Binder design against a glycogen branching enzyme

A tyrosine stands in a loop of our target, offering a ring to lean on and a hydroxyl for hydrogen bonding. The target is glycogen branching enzyme from Syntrophaceae bacterium PtaU1.Bin231, possibly just one domain of it, and the binder is an 89-residue helical miniprotein.

Target sequence: MKRIEEKSRRRVTFSCPAPVAKEVFVAGTFNGWDPRKDPMKKQPSGWKAVKYLPPGVHEYRFVVDGIWVDDPACRIRRPNPYGGENCVLQL

Starting binder: NKTKAEKAVETAEEFLDKAEKLAKGISKRHQEKIERRIEHAKEDKEHPLIAASMLVSRLIKLAEKEGNEELKKAFEELLDEILEVMKSQ

Folding the sequences together gives this model.
């Protein structure tokens, strides 16, 4: 039985420091792993994106100039069957 | 007539076949792992082109770690092809 408060969206800020990248995207369970749906915005401190996500477990990676990479700052990770790891975000 | 999903699977398999041939240039110690990962990517019917792009991204990293710049560039070109196909779908 789902509680309604568990579906309230939370504001999540993604940060990717890729200072020499030309474009960066965030992709994960929340956008169907689409590597071009959610562009990040270049900031002086790196790349950032804000998304509003429902409670629960989400997985994500960054796409840096087309190359899939994990978030170096994430602490919870799950192995990716194609190599590397997915970053886990619990909300 | 093939569906859009069936075309994506076939296209991803073509990319993965190219990746497999190129991957023979990676050190022998990685070959069993690479073969398993390619097999997993070929079996992904839900997101076949995404799976291929993730696999090739990993192969780029392996070629980089081995200092094989020619192979790294070949994988980067292959990844660019995958991403271009994804943009048209």
């Amino acid at each position: 039985m789902k509680r309604i408060e568990e579906k309230s969206r939370r504001r999540v800020t993604f940060s990717c420091p890729a200072p020499v990248a030309k474009e960066v995207f965030v992709a994960g369970t929340f956008n169907g792993w689409d590597p071009r749906k959610d562009p990040m915005k270049k900031q002086p401190s790196g790349w950032k994106a804000v998304k509003y996500l429902p409670p629960g477990v989400h997985e994500y990676r960054f796409v840096v100039d087309g190359i899939w990479v994990d978030d170096p700052a994430c602490r919870i990770r799950r192995p990716n069957p194609y190599g590397g790891e997915n970053c886990v975000l619990q909300l | 007539n093939k569906t859009k999903a069936e075309k994506a699977v076939e296209t991803a398999e073509e990319f993965l076949d190219k990746a497999e041939k190129l991957a023979k240039g990676i050190s022998k110690r990685h070959q069993e792992k690479i073969e398993r990962r390619i097999e997993h990517a070929k079996e992904d019917k839900e997101h076949p082109l995404i799976a291929a792009s993730m696999l090739v991204s990993r192969l780029i990293k392996l070629a980089e770690k081995e200092g094989n710049e020619e192979l790294k560039k070949a994988f980067e070109e292959l990844l660019d092809e995958i991403l271009e196909v994804m943009k048209s779908q």

That tyrosine is the target's Tyr82, and the binder's second and third helices both meet it. The third also lies against target Trp33 and Trp68, while the fourth reaches target Pro35, Arg36, Gly66 and Ile67. Every structure and outcome here is a computed prediction, not a measurement. Each design makes replacements in the running best binder and is compared with it.

Problem: Is there any binding penalty from Lys33 to Arg, Arg37 to Asn and Ile50 to Val together?

Solution: None; the prediction is a bonus, and this becomes the running best. In the second helix, Arg37 lay against target Tyr82 and Gly83; Asn37 keeps the tyrosine and hydrogen bonds to the target's Pro81 backbone. Binder Val50 touches both tryptophans as isoleucine did, and position 33 makes no steady contact either way. Binder His47 gains target Gly32 and Trp33, and binder Met54 gains target Arg61. No single replacement can claim the credit.

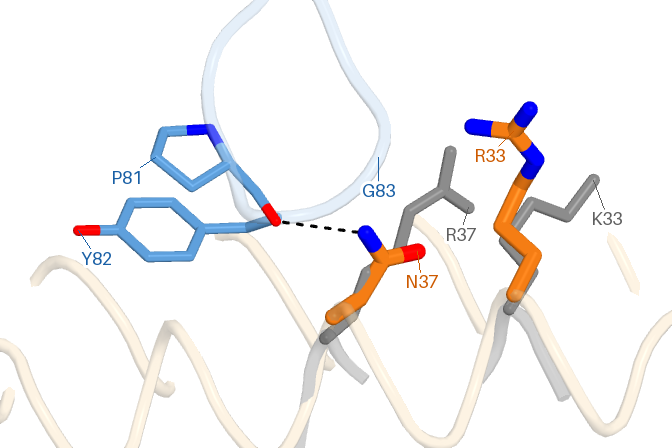
Arg37 to Asn and Lys33 to Arg near target Pro81, Tyr82 and Gly83, with old side chains gray, new ones orange and target residues blue. The close-ups each come from a single predicted structure, whose polar contacts are dashed; the discussion ignores those that don't recur across predictions.

Problem: Assume Asp44 to Trp, Ala51 to Val and Ser57 to Met are introduced. Is binding predicted to drop?

Solution: Yes, sharply, and no reliable bound arrangement emerges. Binder Asp44, in a loop, hydrogen bonded to target Tyr82, Ala51 sat against that residue, and Ser57 bonded to the target's Trp68 backbone. All three grow, so crowding or lost hydrogen bonds could be responsible.

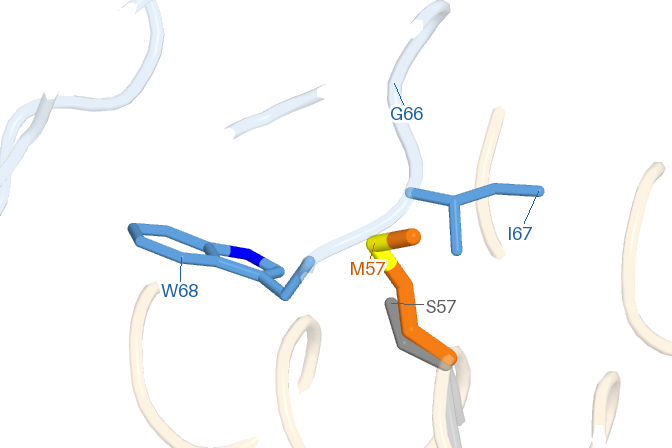
Ser57 to Met, overlaid on the earlier pose, with target Gly66, Ile67 and Trp68.

Problem: Is the His40 to Asn variant worth pursuing for binding?

Solution: Yes, it is predicted to bind better and becomes the running best. Like histidine, Asn40 touches target Pro81 and bonds to its backbone, but it also meets Tyr82. The smaller amide may fit this loop more closely. Binder His47 meanwhile trades its contact with target Trp33 for a bond to the Gly32 backbone.

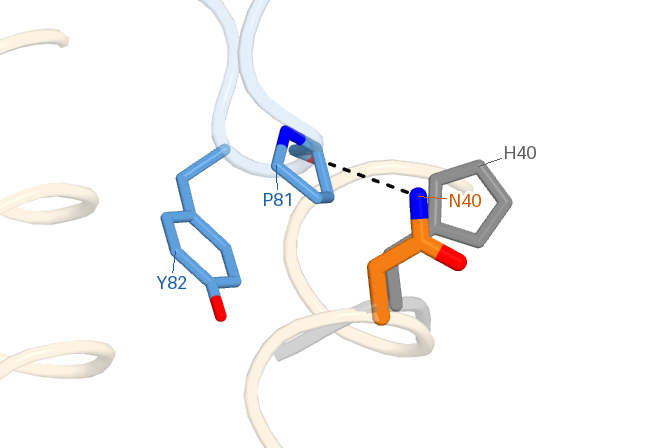
His40 to Asn beside target Pro81 and Tyr82.

Problem: Does Asn37 to Tyr carry a binding penalty?

Solution: None is predicted, and no bonus either, so Asn37 stays. The new ring gives up the bond to target Pro81 and rests on Tyr82 and Gly83, apparently an even trade.

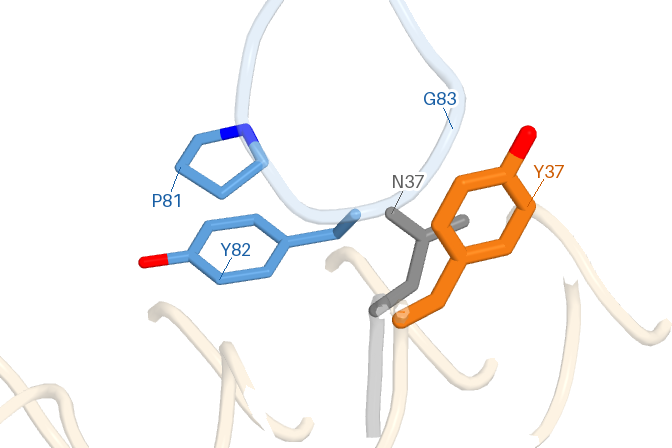
Asn37 to Tyr beside target Pro81, Tyr82 and Gly83.

Problem: Suppose we make Ser57 to Val, Ile60 to Met and Lys61 to Tyr. Should we expect binding to drop?

Solution: Yes, a large drop is predicted, with no trustworthy placement on the target. In the third helix, Ile60 rested on target Ile67 and Lys61 only grazed target Val69. Valine cannot make Ser57's side-chain bond to target Trp68, a plausible cause that we cannot separate from the other replacements.

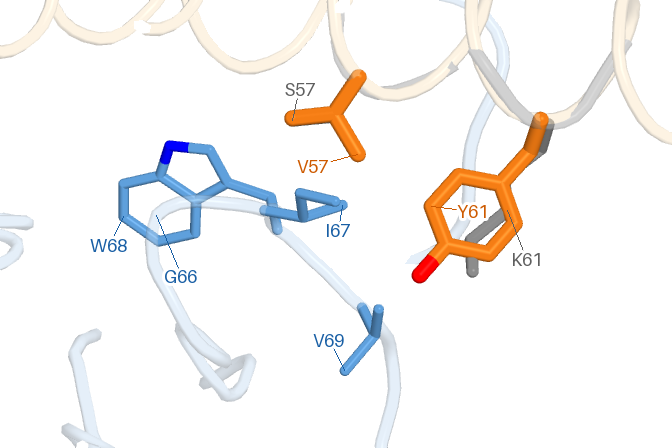
Ser57 to Val and Lys61 to Tyr, overlaid on the earlier pose, with target Gly66, Ile67, Trp68 and Val69.

Problem: Is Met54 to Gln worth pursuing?

Solution: Not for binding, which is predicted to stay about level; we keep methionine. From the third helix, Met54 touches target Trp33, Arg61, Trp68 and Tyr82. Glutamine loses Trp33, holds the other rings and hydrogen bonds to Arg61, while binder Asn40 slips off Tyr82. The new bond may offset the lost packing.

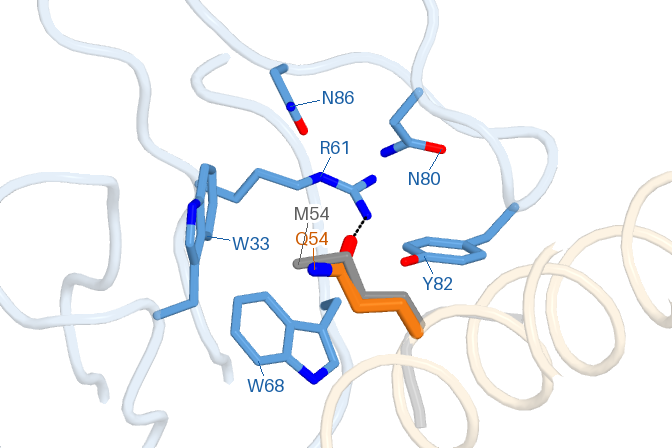
Met54 to Gln among target Trp33, Arg61, Trp68 and Tyr82.

Problem: Any binding penalty from Ser57 to Phe, Arg58 to Leu and Leu79 to Met?

Solution: Yes, a heavy predicted penalty, and the binder's position becomes uncertain. Ser57 and Arg58 bonded to the target backbone at Trp68 and Gly83 respectively, and neither new side chain can do so. Leu79, in the fourth helix, lay against target Ile67. Ser57 has changed in every such collapse so far, which makes it a suspect, though never an isolated one.

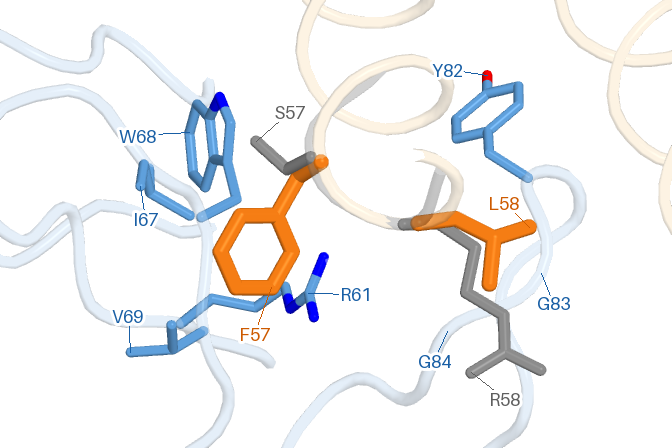
Ser57 to Phe and Arg58 to Leu, overlaid on the earlier pose, with target Trp68, Tyr82 and Gly83.

Problem: Assume Asn37 goes back to Arg. Is binding predicted to drop?

Solution: No, it is predicted to hold roughly steady, and Asn37 stays. Arginine swaps the bond to target Pro81 for contact with Gly83 and keeps Tyr82. Binder Asp44 gains packing on Tyr82, while binder Arg58 loses its bond to target Gly83. Position 37 seems tolerant, so be wary of crediting it for the first design's gain.

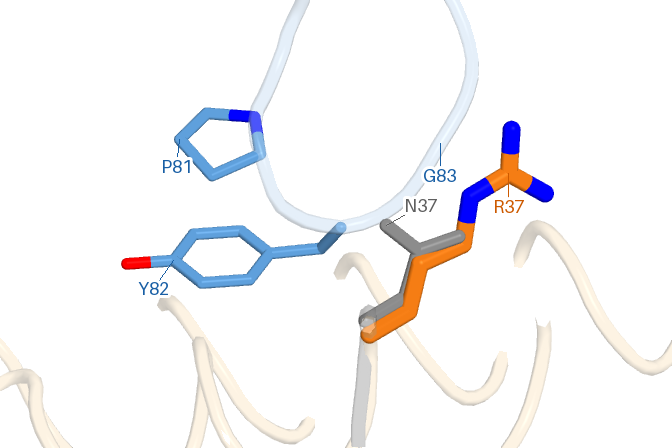
Asn37 to Arg beside target Pro81, Tyr82 and Gly83.

Problem: Is a variant with Asp44 to Tyr, Met54 to Asn and Met86 to Val worth pursuing?

Solution: No, it is predicted to bind far worse, without a dependable bound pose. It removes the carboxylate that bonded to target Tyr82 and shortens both the methionine amid the target's rings and the one on target Pro35. Any of these could matter.

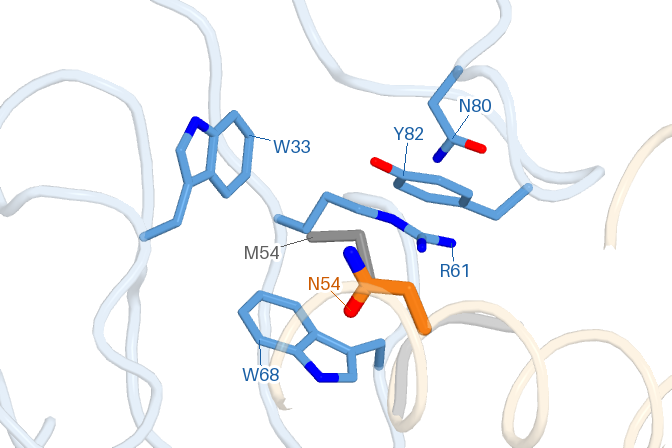
Met54 to Asn, overlaid on the earlier pose, with target Trp33, Arg61, Trp68 and Tyr82.

Problem: Is there a binding penalty from Ala41 to Ile?

Solution: Yes, the predicted penalty is large. Both side chains touch target Tyr82 from the second helix, but with isoleucine, binder Asn40 loses that contact. There may be room for little more than a methyl group.

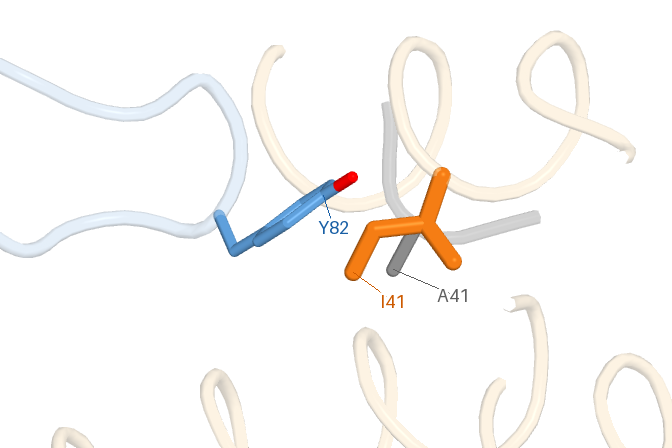
Ala41 to Ile against target Tyr82.

Problem: Assume Ala41 to Val instead. Is binding expected to drop?

Solution: Yes, it is predicted to drop, though less severely. Valine still touches target Tyr82, so the contacts alone do not explain it. The order of alanine, then valine, then isoleucine suggests that added bulk is the cost.

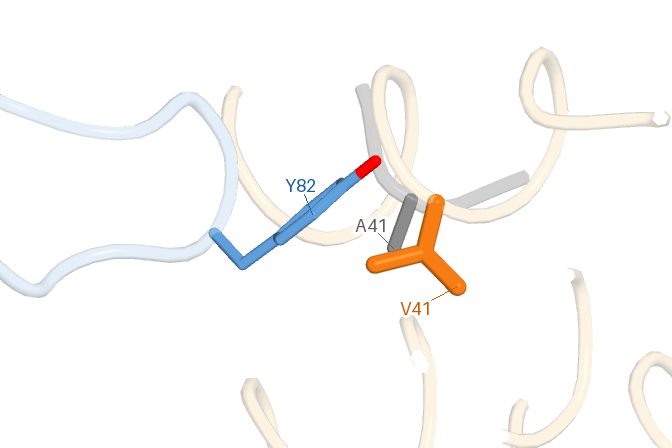
Ala41 to Val against target Tyr82.

Problem: Does Met54 to Ile merit pursuit for binding?

Solution: No, its predicted binding is much weaker. Isoleucine keeps target Trp68 and Tyr82 but misses Trp33 and Arg61. Binder Asp44 gains packing on Tyr82, yet binder His47 and Arg58 lose their bonds to the target backbone. Since glutamine is tolerated, reach and an unbranched shape probably count for more here than greasiness.

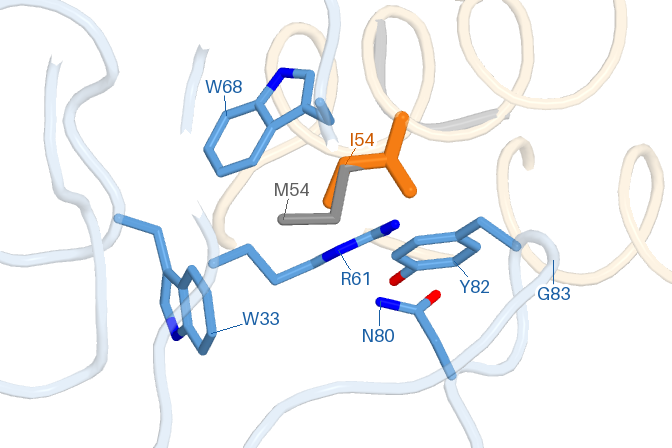
Met54 to Ile among target Trp33, Arg61, Trp68 and Tyr82.

Problem: Any binding penalty from Lys61 to Gln in the binder?

Solution: The prediction shows neither penalty nor bonus, and lysine stays. It only brushes target Val69, and glutamine only brushes Val69 and Trp68, as we might expect at an interface's rim.

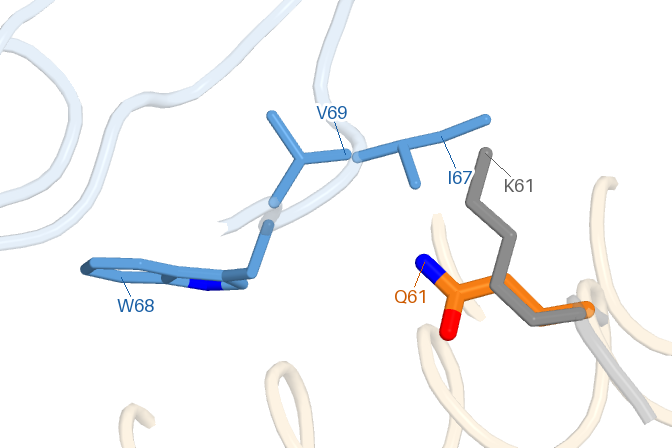
Lys61 to Gln near target Ile67, Trp68 and Val69.

Problem: Suppose binder Leu83 to Asn is introduced. Is binding predicted to drop?

Solution: No, it is predicted to rise, and this becomes the running best. Leucine, in the fourth helix, merely leaned on target Gly66; asparagine hydrogen bonds to its backbone. Glycine offers no side chain to pack against, so a polar partner plausibly suits it better. The gain comes even though binder His47 loses its bond to target Gly32.

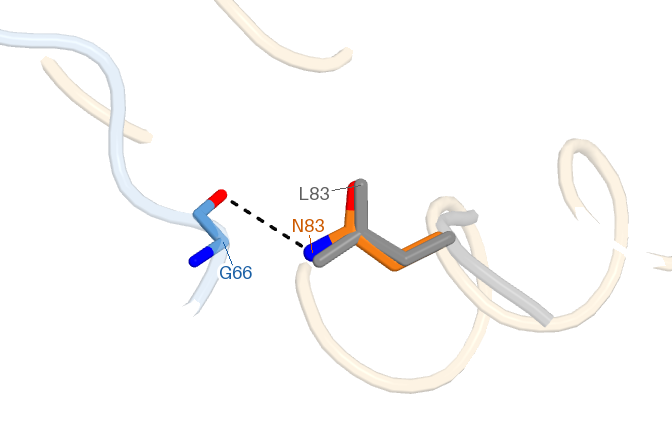
Leu83 to Asn beside target Gly66.

Problem: With Asn83 in place, is Met54 to Gln worth pursuing?

Solution: Not for binding; the prediction is again about unchanged, and Met54 stays. Glutamine once more bonds to target Arg61 and keeps Trp68 and Tyr82, while it loses Trp33 and binder Asn40 loses Tyr82.

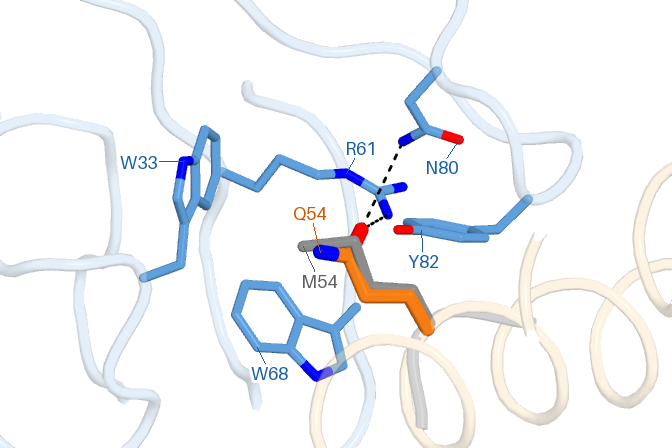
Met54 to Gln with target Trp33, Arg61, Trp68 and Tyr82.

Problem: Does Met54 to Arg bring a binding penalty?

Solution: Yes, a severe one is predicted. Arginine keeps target Trp33, Trp68 and Tyr82 and even bonds to target Asn86, but it puts a positive charge beside target Arg61. Repulsion is the likely cause. Binder Asn40 also leaves Tyr82, but that happens with glutamine at no net cost.

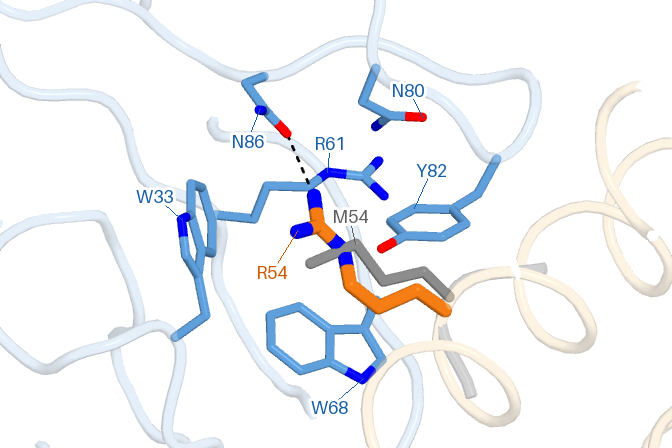
Met54 to Arg among target Trp33, Arg61, Trp68, Tyr82 and Asn86.

Problem: Assume Arg58 to Ser. Should predicted binding drop?

Solution: No, it stays about level in the model, and we keep arginine. Serine still touches target Gly83, and the hydrogen bond moves from that residue's backbone to Tyr82's. Either polar side chain seems able to serve this stretch.

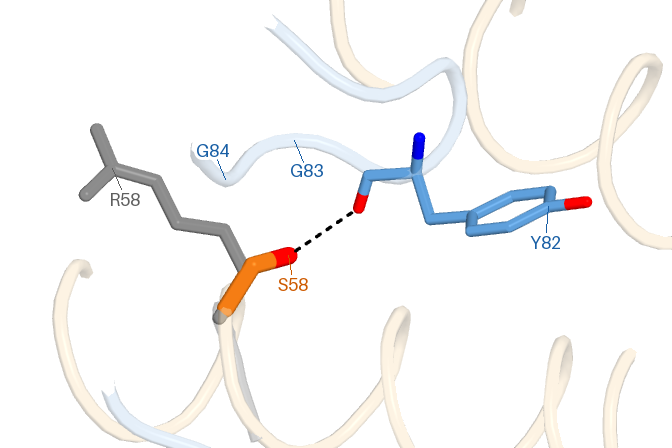
Arg58 to Ser beside target Tyr82, Gly83 and Gly84.

Problem: Is the Ala51 to Trp variant worth pursuing?

Solution: No, it is predicted to bind worse. From the third helix, tryptophan adds target Trp33 to alanine's Tyr82 contact. Binder Asp44 gains packing on Tyr82 and binder His47 regains its bond to target Gly32, but binder Ala41 loses Tyr82 and Arg58 loses its bond to target Gly83. The large ring may push its neighbours out of position.

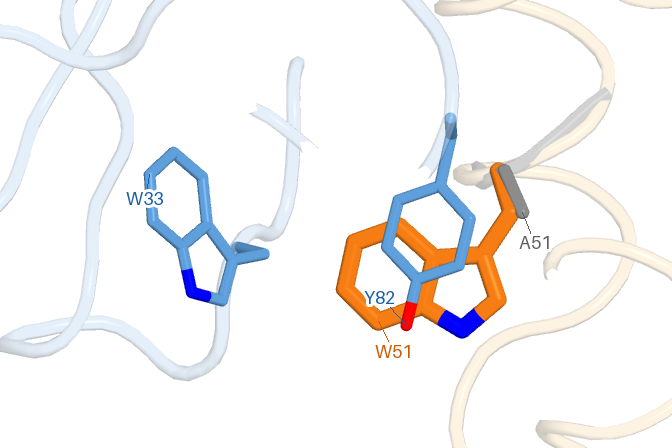
Ala51 to Trp with target Trp33 and Tyr82.

The best design overall carries Lys33 to Arg, Arg37 to Asn, His40 to Asn, Ile50 to Val and Leu83 to Asn. It is predicted to bind far better than the start, with a confidently modelled interface.

Final binder: NKTKAEKAVETAEEFLDKAEKLAKGISKRHQERIERNIENAKEDKEHPLVAASMLVSRLIKLAEKEGNEELKKAFEELLDEINEVMKSQ

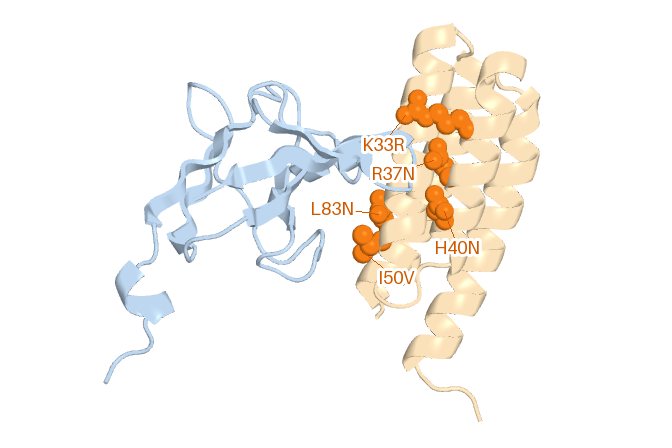
The final complex, with the target pale blue, the binder pale orange and side chains that differ from the start as orange spheres.

So what does this target want? Around its Tyr82, the predictions favor alanine at binder positions 41 and 51, with asparagine at 40 bonding to the target's Pro81 backbone. At binder position 54, amid the target's rings and Arg61, they favor a long, unbranched, uncharged side chain, methionine or glutamine. At binder position 83, they favor asparagine bonding to the target's Gly66 backbone.

Binder Asp44 and Ser57, which bond to target Tyr82 and Trp68, look prudent to keep, although neither is ever replaced alone. Binder positions 37, 58 and 61 accept the single replacements tried. What the predictions warn against is bulk beside target Tyr82 at 41 or 51, and early branching or positive charge at 54.